The starting design is a 90-residue minibinder that sits against the surface loops of a phosphoesterase from Thermococci. All structures and binding changes here come from computational prediction, and none is measured.

Target sequence: MKIIAITDIHGRANKVKEILEHLKGEEFDLILIAGDITHFGGKEAAYNILKEFISFEKPFYAVMGNCDGRDTLELLEELNVNLHGKRIEFNGVGITGIGGSNITPFSTIWELSENEIWEILVENYQDGDIVLSHAPPRNTKVDKTFVGTHAGSKSLRKFIEEKHPPLVICGHIHEAMGIDEIGRTLIVNPGPLSRGHYAIIDFDENEKRVKDITLERF

Starting binder sequence: QSPFSEREELQNEVKEVIRAVLRKNGVDSDASVNELFDLIKEFMQNSDYGKVEKGEYYSLVRRDGGVYVEQLKDGSVLVFDPDGEFKYEQ

In silico complex, binder last:
């Protein structure tokens, strides 16, 4: 199946309209949104973004990011598209979701302890699932800040090392866009949609593995 | 074993970067470091991309990539990401 992965929208409704116009008439199966749909926004701000995806009429699922308001999660639940703390199956492929981030210096809205991150992952994950996580795993190309520090989740890293998901889709660290791997696990940060970045992922539904990942910008 | 919480340790790391920048401009006080930290946090939560606040030694700019602290004397820049991480640009 072909997945469009996006992250870090930060309330940029015009960028959402632009990518959806760009994708119109393209063949793909699913959109996955790795959080930060809003920028400290409430329910109205969240709806202004999500209504564009609803009107596009392709299946989509999302986690909230650490910068999303409490009402964003509520709206994702009302729309039946939330993956935070959940697992779904799509075309026979499991997808486990975790929103928010590990602790930051700035006290954002959705910050989880490493133990909370671990518990959510192990409670929901089944072998072969794709993991949709707003926070990246610690010590990768996708959690490295501009100053050279690593800001990702230790628990997500440990989880990958123990459970070996075929694919982790993440965001959070805008300048750490790219692809990395831990063992056989592929990890992608598409880069922020607020700057026109997204990823195209070709995932083998039968073998439960990634066939190809392309990082795009429009 | 640190006597600080994980958040306090991360905040202290950010504050030490701020302190180093302020010291280059002849400012050496905990109050000035704390004031700039709090202002960056406030700016980070602002959705007005392009907002500018000018201080005596720096300007803060709200951009897509975060909050830019532009040094008025030497032109160095700090970037603070709204997703809770910080960046430094020289």
């Amino acid at each position: 199946m072909k997945i469009i992965a996006i992250t870090d929208i930060h309330g940029r409704a015009n960028k959402v309209k632009e990518i959806l116009e760009h994708l119109k008439g393209e063949e793909f199966d699913l959109i996955l949104i790795a959080g930060d749909i809003t920028h400290f926004g409430g329910k109205e701000a969240a709806y202004n973004i999500l209504k564009e995806f609803i009107s596009f009429e392709k299946p989509f699922y999302a986690v909230m990011g650490n910068c999303d308001g409490r009402d964003t999660l509520e709206l994702l639940e009302e729309l039946n598209v939330n993956l935070h703390g959940k697992r779904i199956e799509f075309n026979g492929v499991g997808i486990t979701g975790i929103g928010g981030s590990n602790i930051t210096p700035f006290s954002t809205i959705w910050e989880l302890s490493e133990n909370e991150i671990w518990e959510i992952l192990v409670e929901n994950y089944q072998d072969g699932d794709i993991v949709l996580s707003h926070a990246p795993p610690r010590n990768t190309k996708v959690d490295k800040t501009f100053v050279g520090t690593h800001a990702g989740s230790k628990s997500l890293r440990k989880f990958i090392e123990e459970k070996h998901p075929p694919l982790v889709i993440c965001g959070h660290i805008h300048e750490a866009m790219g692809i990395d791997e831990i063992g056989r696990t592929l990890i992608v940060n598409p880069g922020p949609l607020s700057r026109g970045h997204y990823a195209i992922i070709d995932f083998d539904e039968n073998e439960k593995r990634v066939k190809d990942i392309t990082l795009e910008r429009f | 074993q640190s006597p600080f919480s994980e958040r306090e340790e991360l905040q202290n790391e950010v504050k030490e970067v701020i302190r180093a920048v302020l010291r280059k401009n002849g400012v050496d006080s905990d109050a000035s470091v704390n004031e700039l930290f709090d202002l960056i946090k406030e700016f980070m939560q602002n959705s007005d991309y392009g907002k500018v606040e000018k201080g005596e030694y720096y300007s803060l700019v709200r951009r897509d990539g975060g909050v830019y602290v532009e040094q008025l004397k030497d032109g160095s820049v700090l970037v603070f990401d709204p997703d809770g991480e910080f960046k430094y640009e020289q």

The binder's first two helices hold the target loop running from I103 to S107. Helix 1 contributes R7, L10, Q11 and V14, while F37, K41 and M44 of helix 2 gather around target F106. Further along, binder residues 82 to 87, a loop leading into strand 5, meet target H172 to H174 and T145 to V147. Every edit is to the binder, and each mutant is compared with the baseline, the best design up to that point.

## Mutant 1: E89Q

Binder E89, on strand 5, has no lasting contact with the target. E89Q is predicted to be an essentially affinity-neutral change. The glutamine finds no partner either, although binder P82 picks up target H174. The charge here seems to matter little, and the starting design remains the baseline.

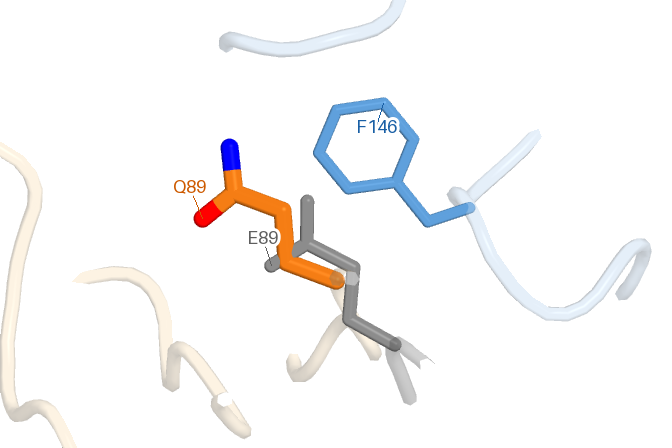
E89Q near target F146, with the old side chain in gray, the new one in orange and the target in blue. In every panel, a dashed line is a polar contact in that particular model; a bond that most other predictions lack is treated as absent in the text.

## Mutant 2: D64W

Binder D64 sits in a loop and forms a salt bridge with target R12. Predicted affinity after D64W stands below that of the baseline. The mutant cannot be placed reliably on the target, so I can only infer that losing the charge, adding a bulky indole, or both are responsible.

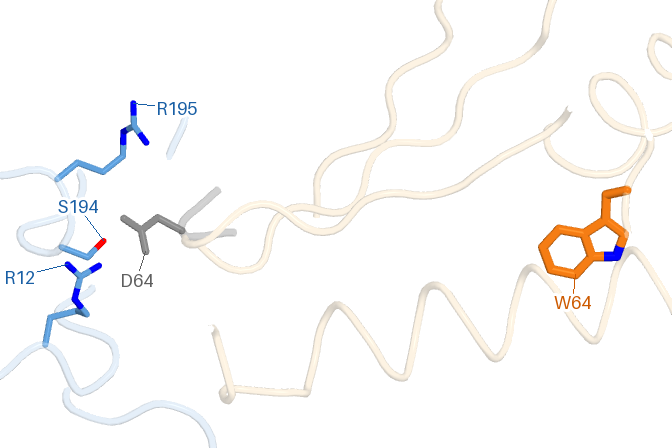
D64W laid onto the earlier pose, with target R12, S194 and R195.

## Mutant 3: I40F and M44V

On binder helix 2, I40 grazes target F106, while M44 lies against that ring and hydrogen-bonds through its backbone to target H39. Together, I40F and M44V make predicted binding weaker. The modelled pose is uncertain. A larger ring beside a shorter, branched side chain may misshape the seat for F106, but the two effects cannot be separated.

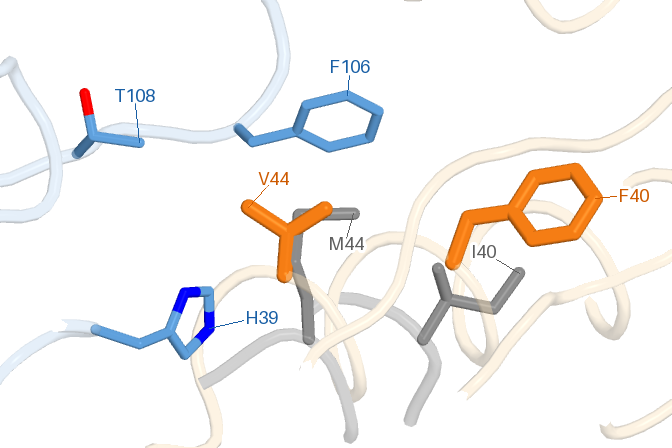
I40F and M44V, with target H39, F106 and T108.

## Mutant 4: Q45I

Binder Q45, also on helix 2, rests against target F40. Following Q45I, computed affinity is roughly maintained. Isoleucine keeps the F40 contact, which suggests that a nonpolar side chain serves this ring about as well as glutamine. The edit is not kept.

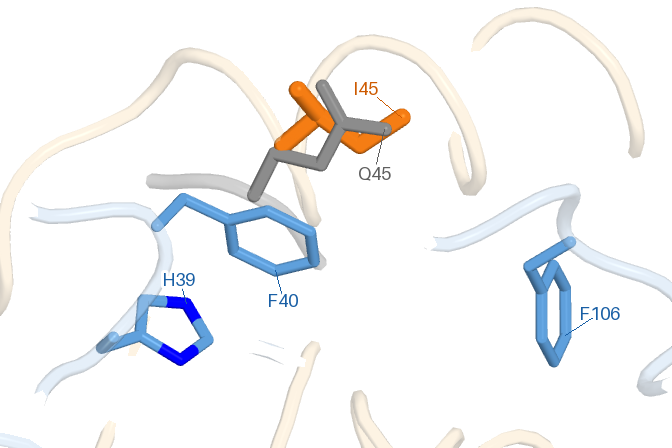
Q45I, with target H39, F40 and F106.

## Mutant 5: D81K and D83S

Binder D81, on strand 4, only brushes target H174. In the following loop, D83 contacts target H172 and hydrogen-bonds to H174, but lies close to the target's own aspartates, D8 and D36. D81K with D83S is predicted to be a strongly affinity-enhancing change, and this mutant becomes the baseline.

S83 keeps the H172 contact, and K81 now hydrogen-bonds to H174, despite approaching the like charge of target R195. Elsewhere, binder V14 reaches target F106, binder Q45 bonds to the backbone of target S107, and binder Y49 leaves target R12. Relief of repulsion between carboxylates is a plausible reason for the gain, though neither edit is tested alone.

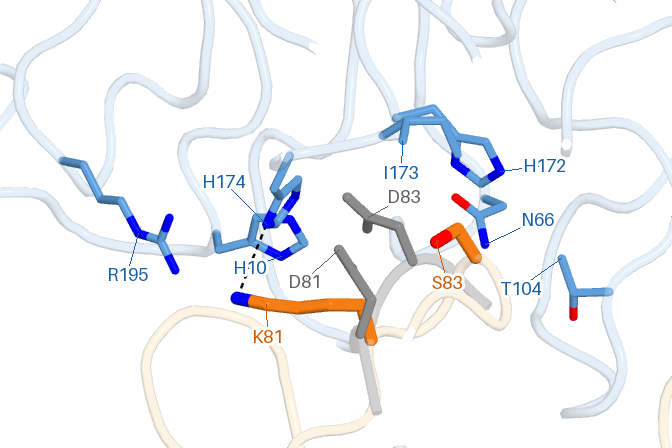
D81K and D83S among target residues including H10, N66, H172, H174 and R195.

## Mutant 6: G66S and G84Y

Binder G66, on strand 3, lies just within reach of target H39, and G84, on strand 5, skims target P105 and F106. After G66S and G84Y, modelled affinity stands far below the baseline's. Y84 leans on P105 and S66 has no stable partner, while binder K81 loses its bond to target H174 and binder P82 loses contact with target F40. One or both sites may need glycine's small size or backbone freedom.

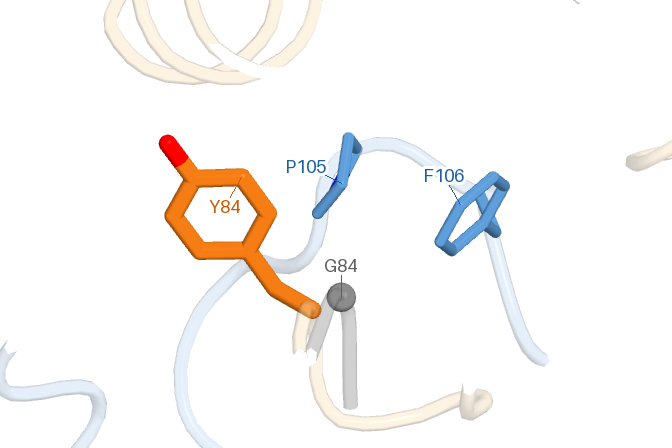
G84Y, with target P105 and F106.

## Mutant 7: E85S

Binder E85, on strand 5, lies against target T145 and I173 and hydrogen-bonds to the backbone of H174 and E175. E85S makes predicted binding stronger and is carried forward. Serine keeps T145 and hydrogen-bonds to E175. Binder K81 gives up its bond to target H174 but also moves clear of R195, and binder P82 leaves target F40. A small, neutral hydroxyl probably suits the neighbourhood of acidic E175 better than another carboxylate does.

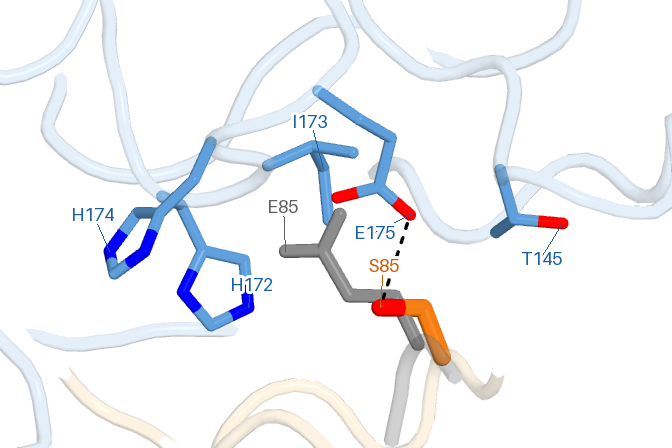
E85S, with target T145 and H172 to E175.

## Mutant 8: D64W

In the current baseline, binder D64 forms its salt bridge with target R195. Following D64W in this setting, expected affinity decreases sharply. No trustworthy pose emerges. The aspartate has an arginine partner in both backgrounds where tryptophan is tried, so a small acid seems well matched to this basic patch.

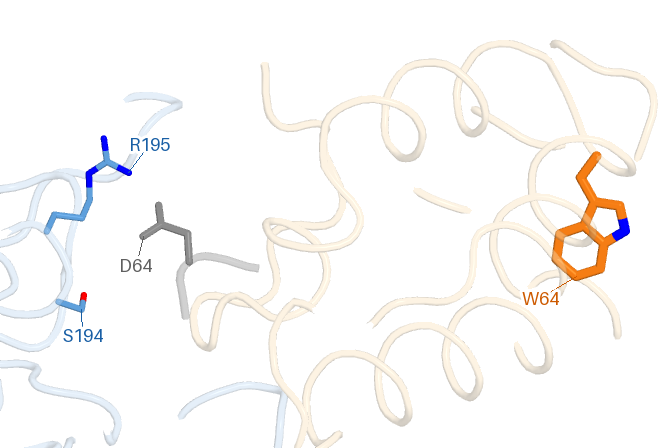
D64W superposed on the earlier pose, with target S194 and R195.

## Mutant 9: K81F

Binder K81 now makes only glancing contact with target F106, F146, H174 and E175. K81F is computed to be a strongly affinity-reducing change. The phenylalanine settles against nothing on the target, and binder V14 loses target F106. A rigid ring may fit poorly where flexible lysine can adapt, shifting the binder as a result.

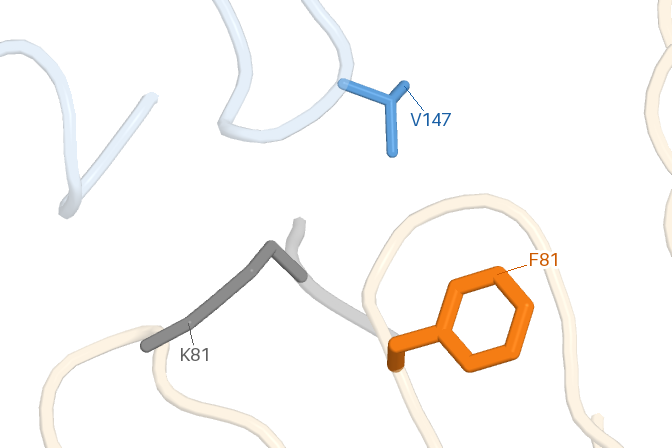
K81F, with the old binder laid onto the new pose and target V147 shown.

## Mutant 10: K81S

The same lightly engaged lysine is shortened to serine. Predicted affinity after K81S stands below the baseline's. S81 just brushes target F106, and binder D64 gains a salt bridge to target R12. Since a small residue also loses ground, bulk cannot be the whole story. Lysine's reach, or its positive charge near target E175, probably helps.

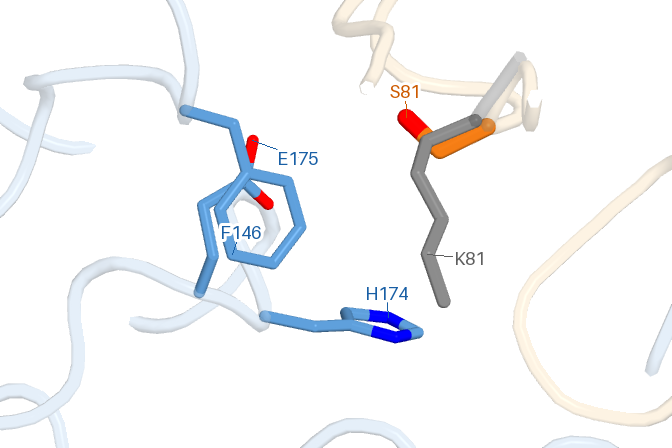
K81S, with target F146, H174 and E175.

## Mutant 11: R7L and F37V

Binder R7, on helix 1, lies along target I103 and S107, hydrogen-bonds to the T104 backbone and forms a salt bridge with E111. Binder F37 contacts target F106. R7L and F37V together make modelled binding weaker.

L7 retains only I103, and V37 no longer holds the target. Binder Q11 and Q45 lose their bonds to the backbone of target P105 and S107, respectively, though binder Y49 regains target R12. The grip on the target loop appears to loosen, and either edit could contribute.

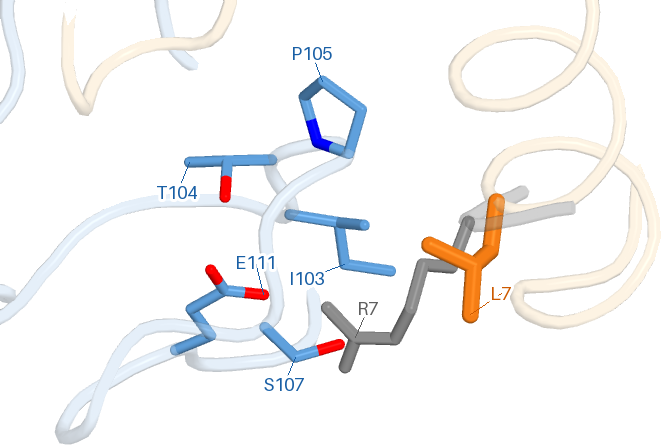
R7L, with target I103, T104, P105, S107 and E111.

## Mutant 12: K87T

Binder K87, on strand 5, rests on target F146. With K87T, predicted affinity is about maintained, so the baseline stays. Threonine also contacts F146, and binder D64 adds a salt bridge to target R12. The contact at 87 seems to need some carbon surface more than a positive charge.

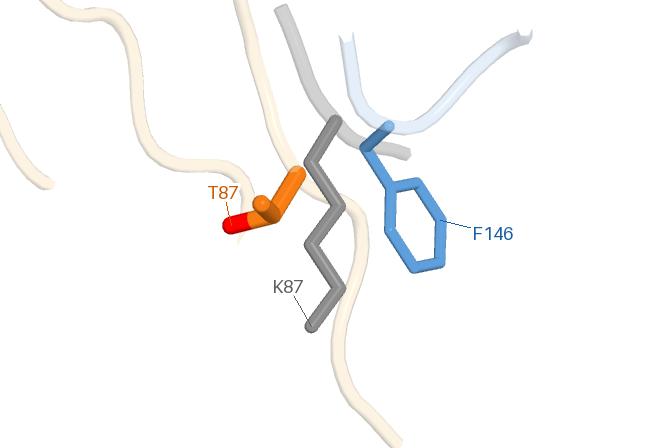
K87T beside target F146.

## Mutant 13: L10W and P82W

Binder L10, on helix 1, fits against target I103, T104 and P105, and the binder's loop residue P82 meets target C67. L10W with P82W is predicted to reduce affinity greatly. The complex is too uncertain for new contacts to be read. Tryptophan may overfill either site, and replacing proline could also loosen the loop.

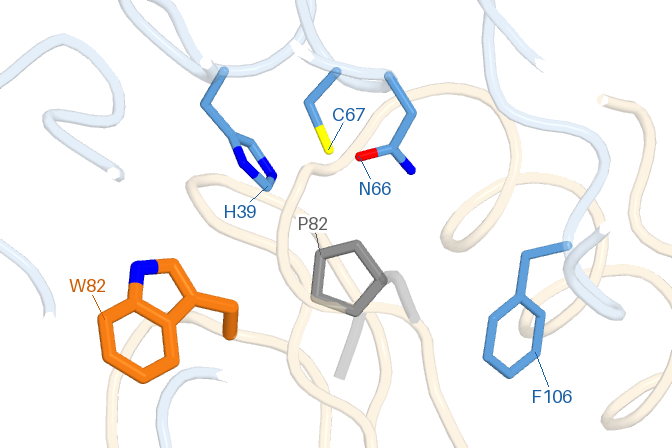
P82W laid onto the earlier pose, with target H39, N66, C67 and F106.

## Mutant 14: R7P and D64T

Binder R7 and D64 form salt bridges with target E111 and R195, respectively. After R7P and D64T, computed affinity stands far below the baseline's. The binder has no dependable placement. Both charges are gone, and proline, lacking a backbone NH, may distort helix 1, but I cannot apportion the loss.

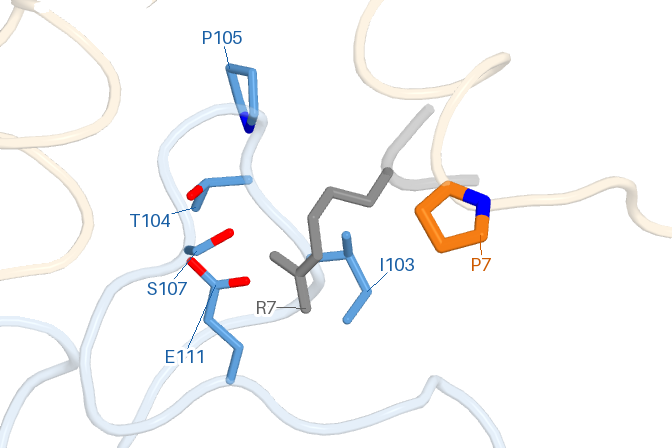
R7P superposed on the earlier pose, with target I103, T104, P105, S107 and E111.

## Mutant 15: Q45T and S85V

Binder Q45 now contacts target F40 and hydrogen-bonds to the backbone of F106 and S107. Binder S85 touches target T145 and bonds to E175. Q45T and S85V make predicted binding much weaker.

T45 keeps only F40, and V85 merely skims target T145 and V147. Binder V14 and R62 also lose target F106 and H39, respectively. Lost hydrogen bonds at either site are a likely cause, since threonine lacks glutamine's reach and valine has no hydroxyl.

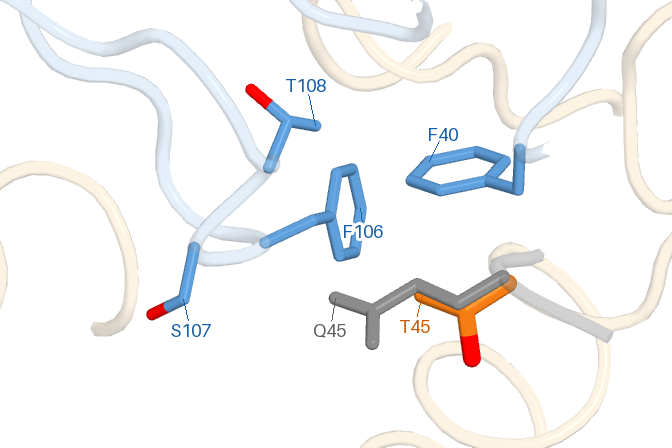
Q45T, with target F40, F106, S107 and T108.

## Mutant 16: F37L

Binder F37, on helix 2, sets its ring against target F106. Following F37L, expected affinity is largely maintained, and the baseline is unchanged. Leucine only grazes F106, and binder K41 loses its contact with that ring. An aromatic residue at 37 therefore looks dispensable, perhaps because other side chains still enclose F106.

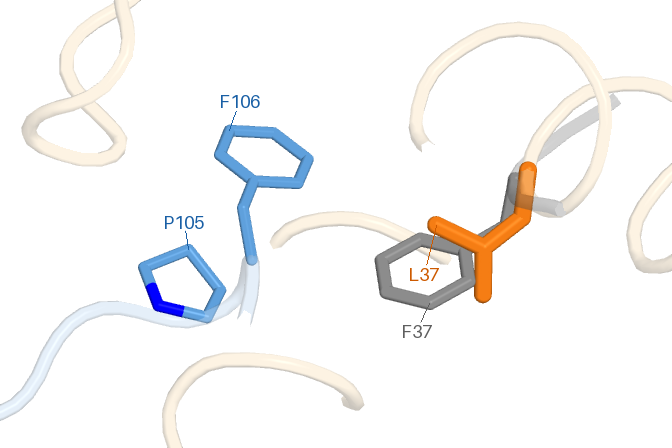
F37L, with target P105 and F106.

## Mutant 17: N46T

Binder N46, in the loop after helix 2, has no persistent target contact. N46T is predicted to be an affinity-enhancing change and is kept. Threonine makes only faint contact with target H39, so the contacts do not explain the gain.

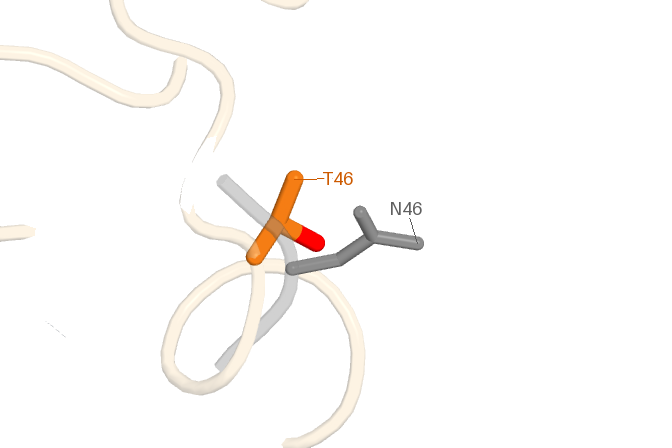
N46T, with no target residue close enough to be drawn.

## What the predictions favor

The best design carries N46T, D81K, D83S and E85S. It is predicted to bind far better than the start, with a confidently modelled interface.

Its sequence: QSPFSEREELQNEVKEVIRAVLRKNGVDSDASVNELFDLIKEFMQTSDYGKVEKGEYYSLVRRDGGVYVEQLKDGSVLVFKPSGSFKYEQ

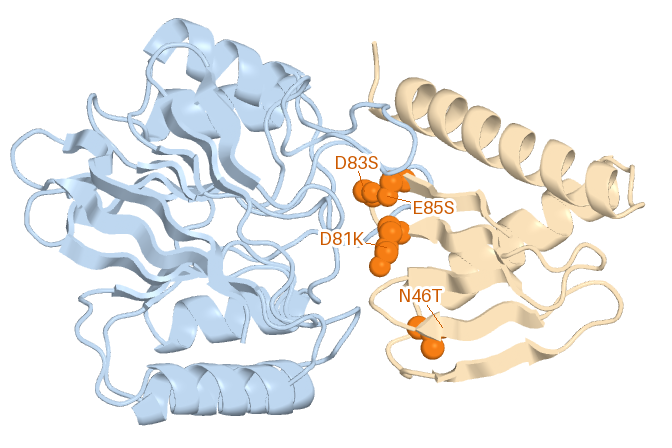
The whole final complex, with the target in pale blue, the binder in pale orange and side chains that differ from the start as orange spheres.

The predictions favor a binder that encloses target P105 and F106 in nonpolar surface, here supplied by binder L10, V14, F37, I40, M44, F80 and the stem of K41. Long polar side chains secure the rim: binder R7 pairs with target E111, while binder Q11 and Q45 hydrogen-bond to the target loop's backbone. Binder position 64 does best as an acid facing the target's arginines.

Near target H172 to E175, the preferred arrangement is lysine at binder position 81 with small, neutral, polar residues at 83 and 85, keeping carboxylates away from target D8, D36 and E175. Binder F86 and K87 cover target V147 and F146. There is some latitude, with threonine tolerated at 87 and leucine at 37, and threonine is favored at 46 for unclear reasons.

The predictions argue against large aromatics at binder positions 64 and 81. On the less certain evidence of paired edits, they also discourage adding bulk at 10, 40, 66, 82 or 84, shortening M44, and giving up the hydrogen bonds made at 7, 45 and 85.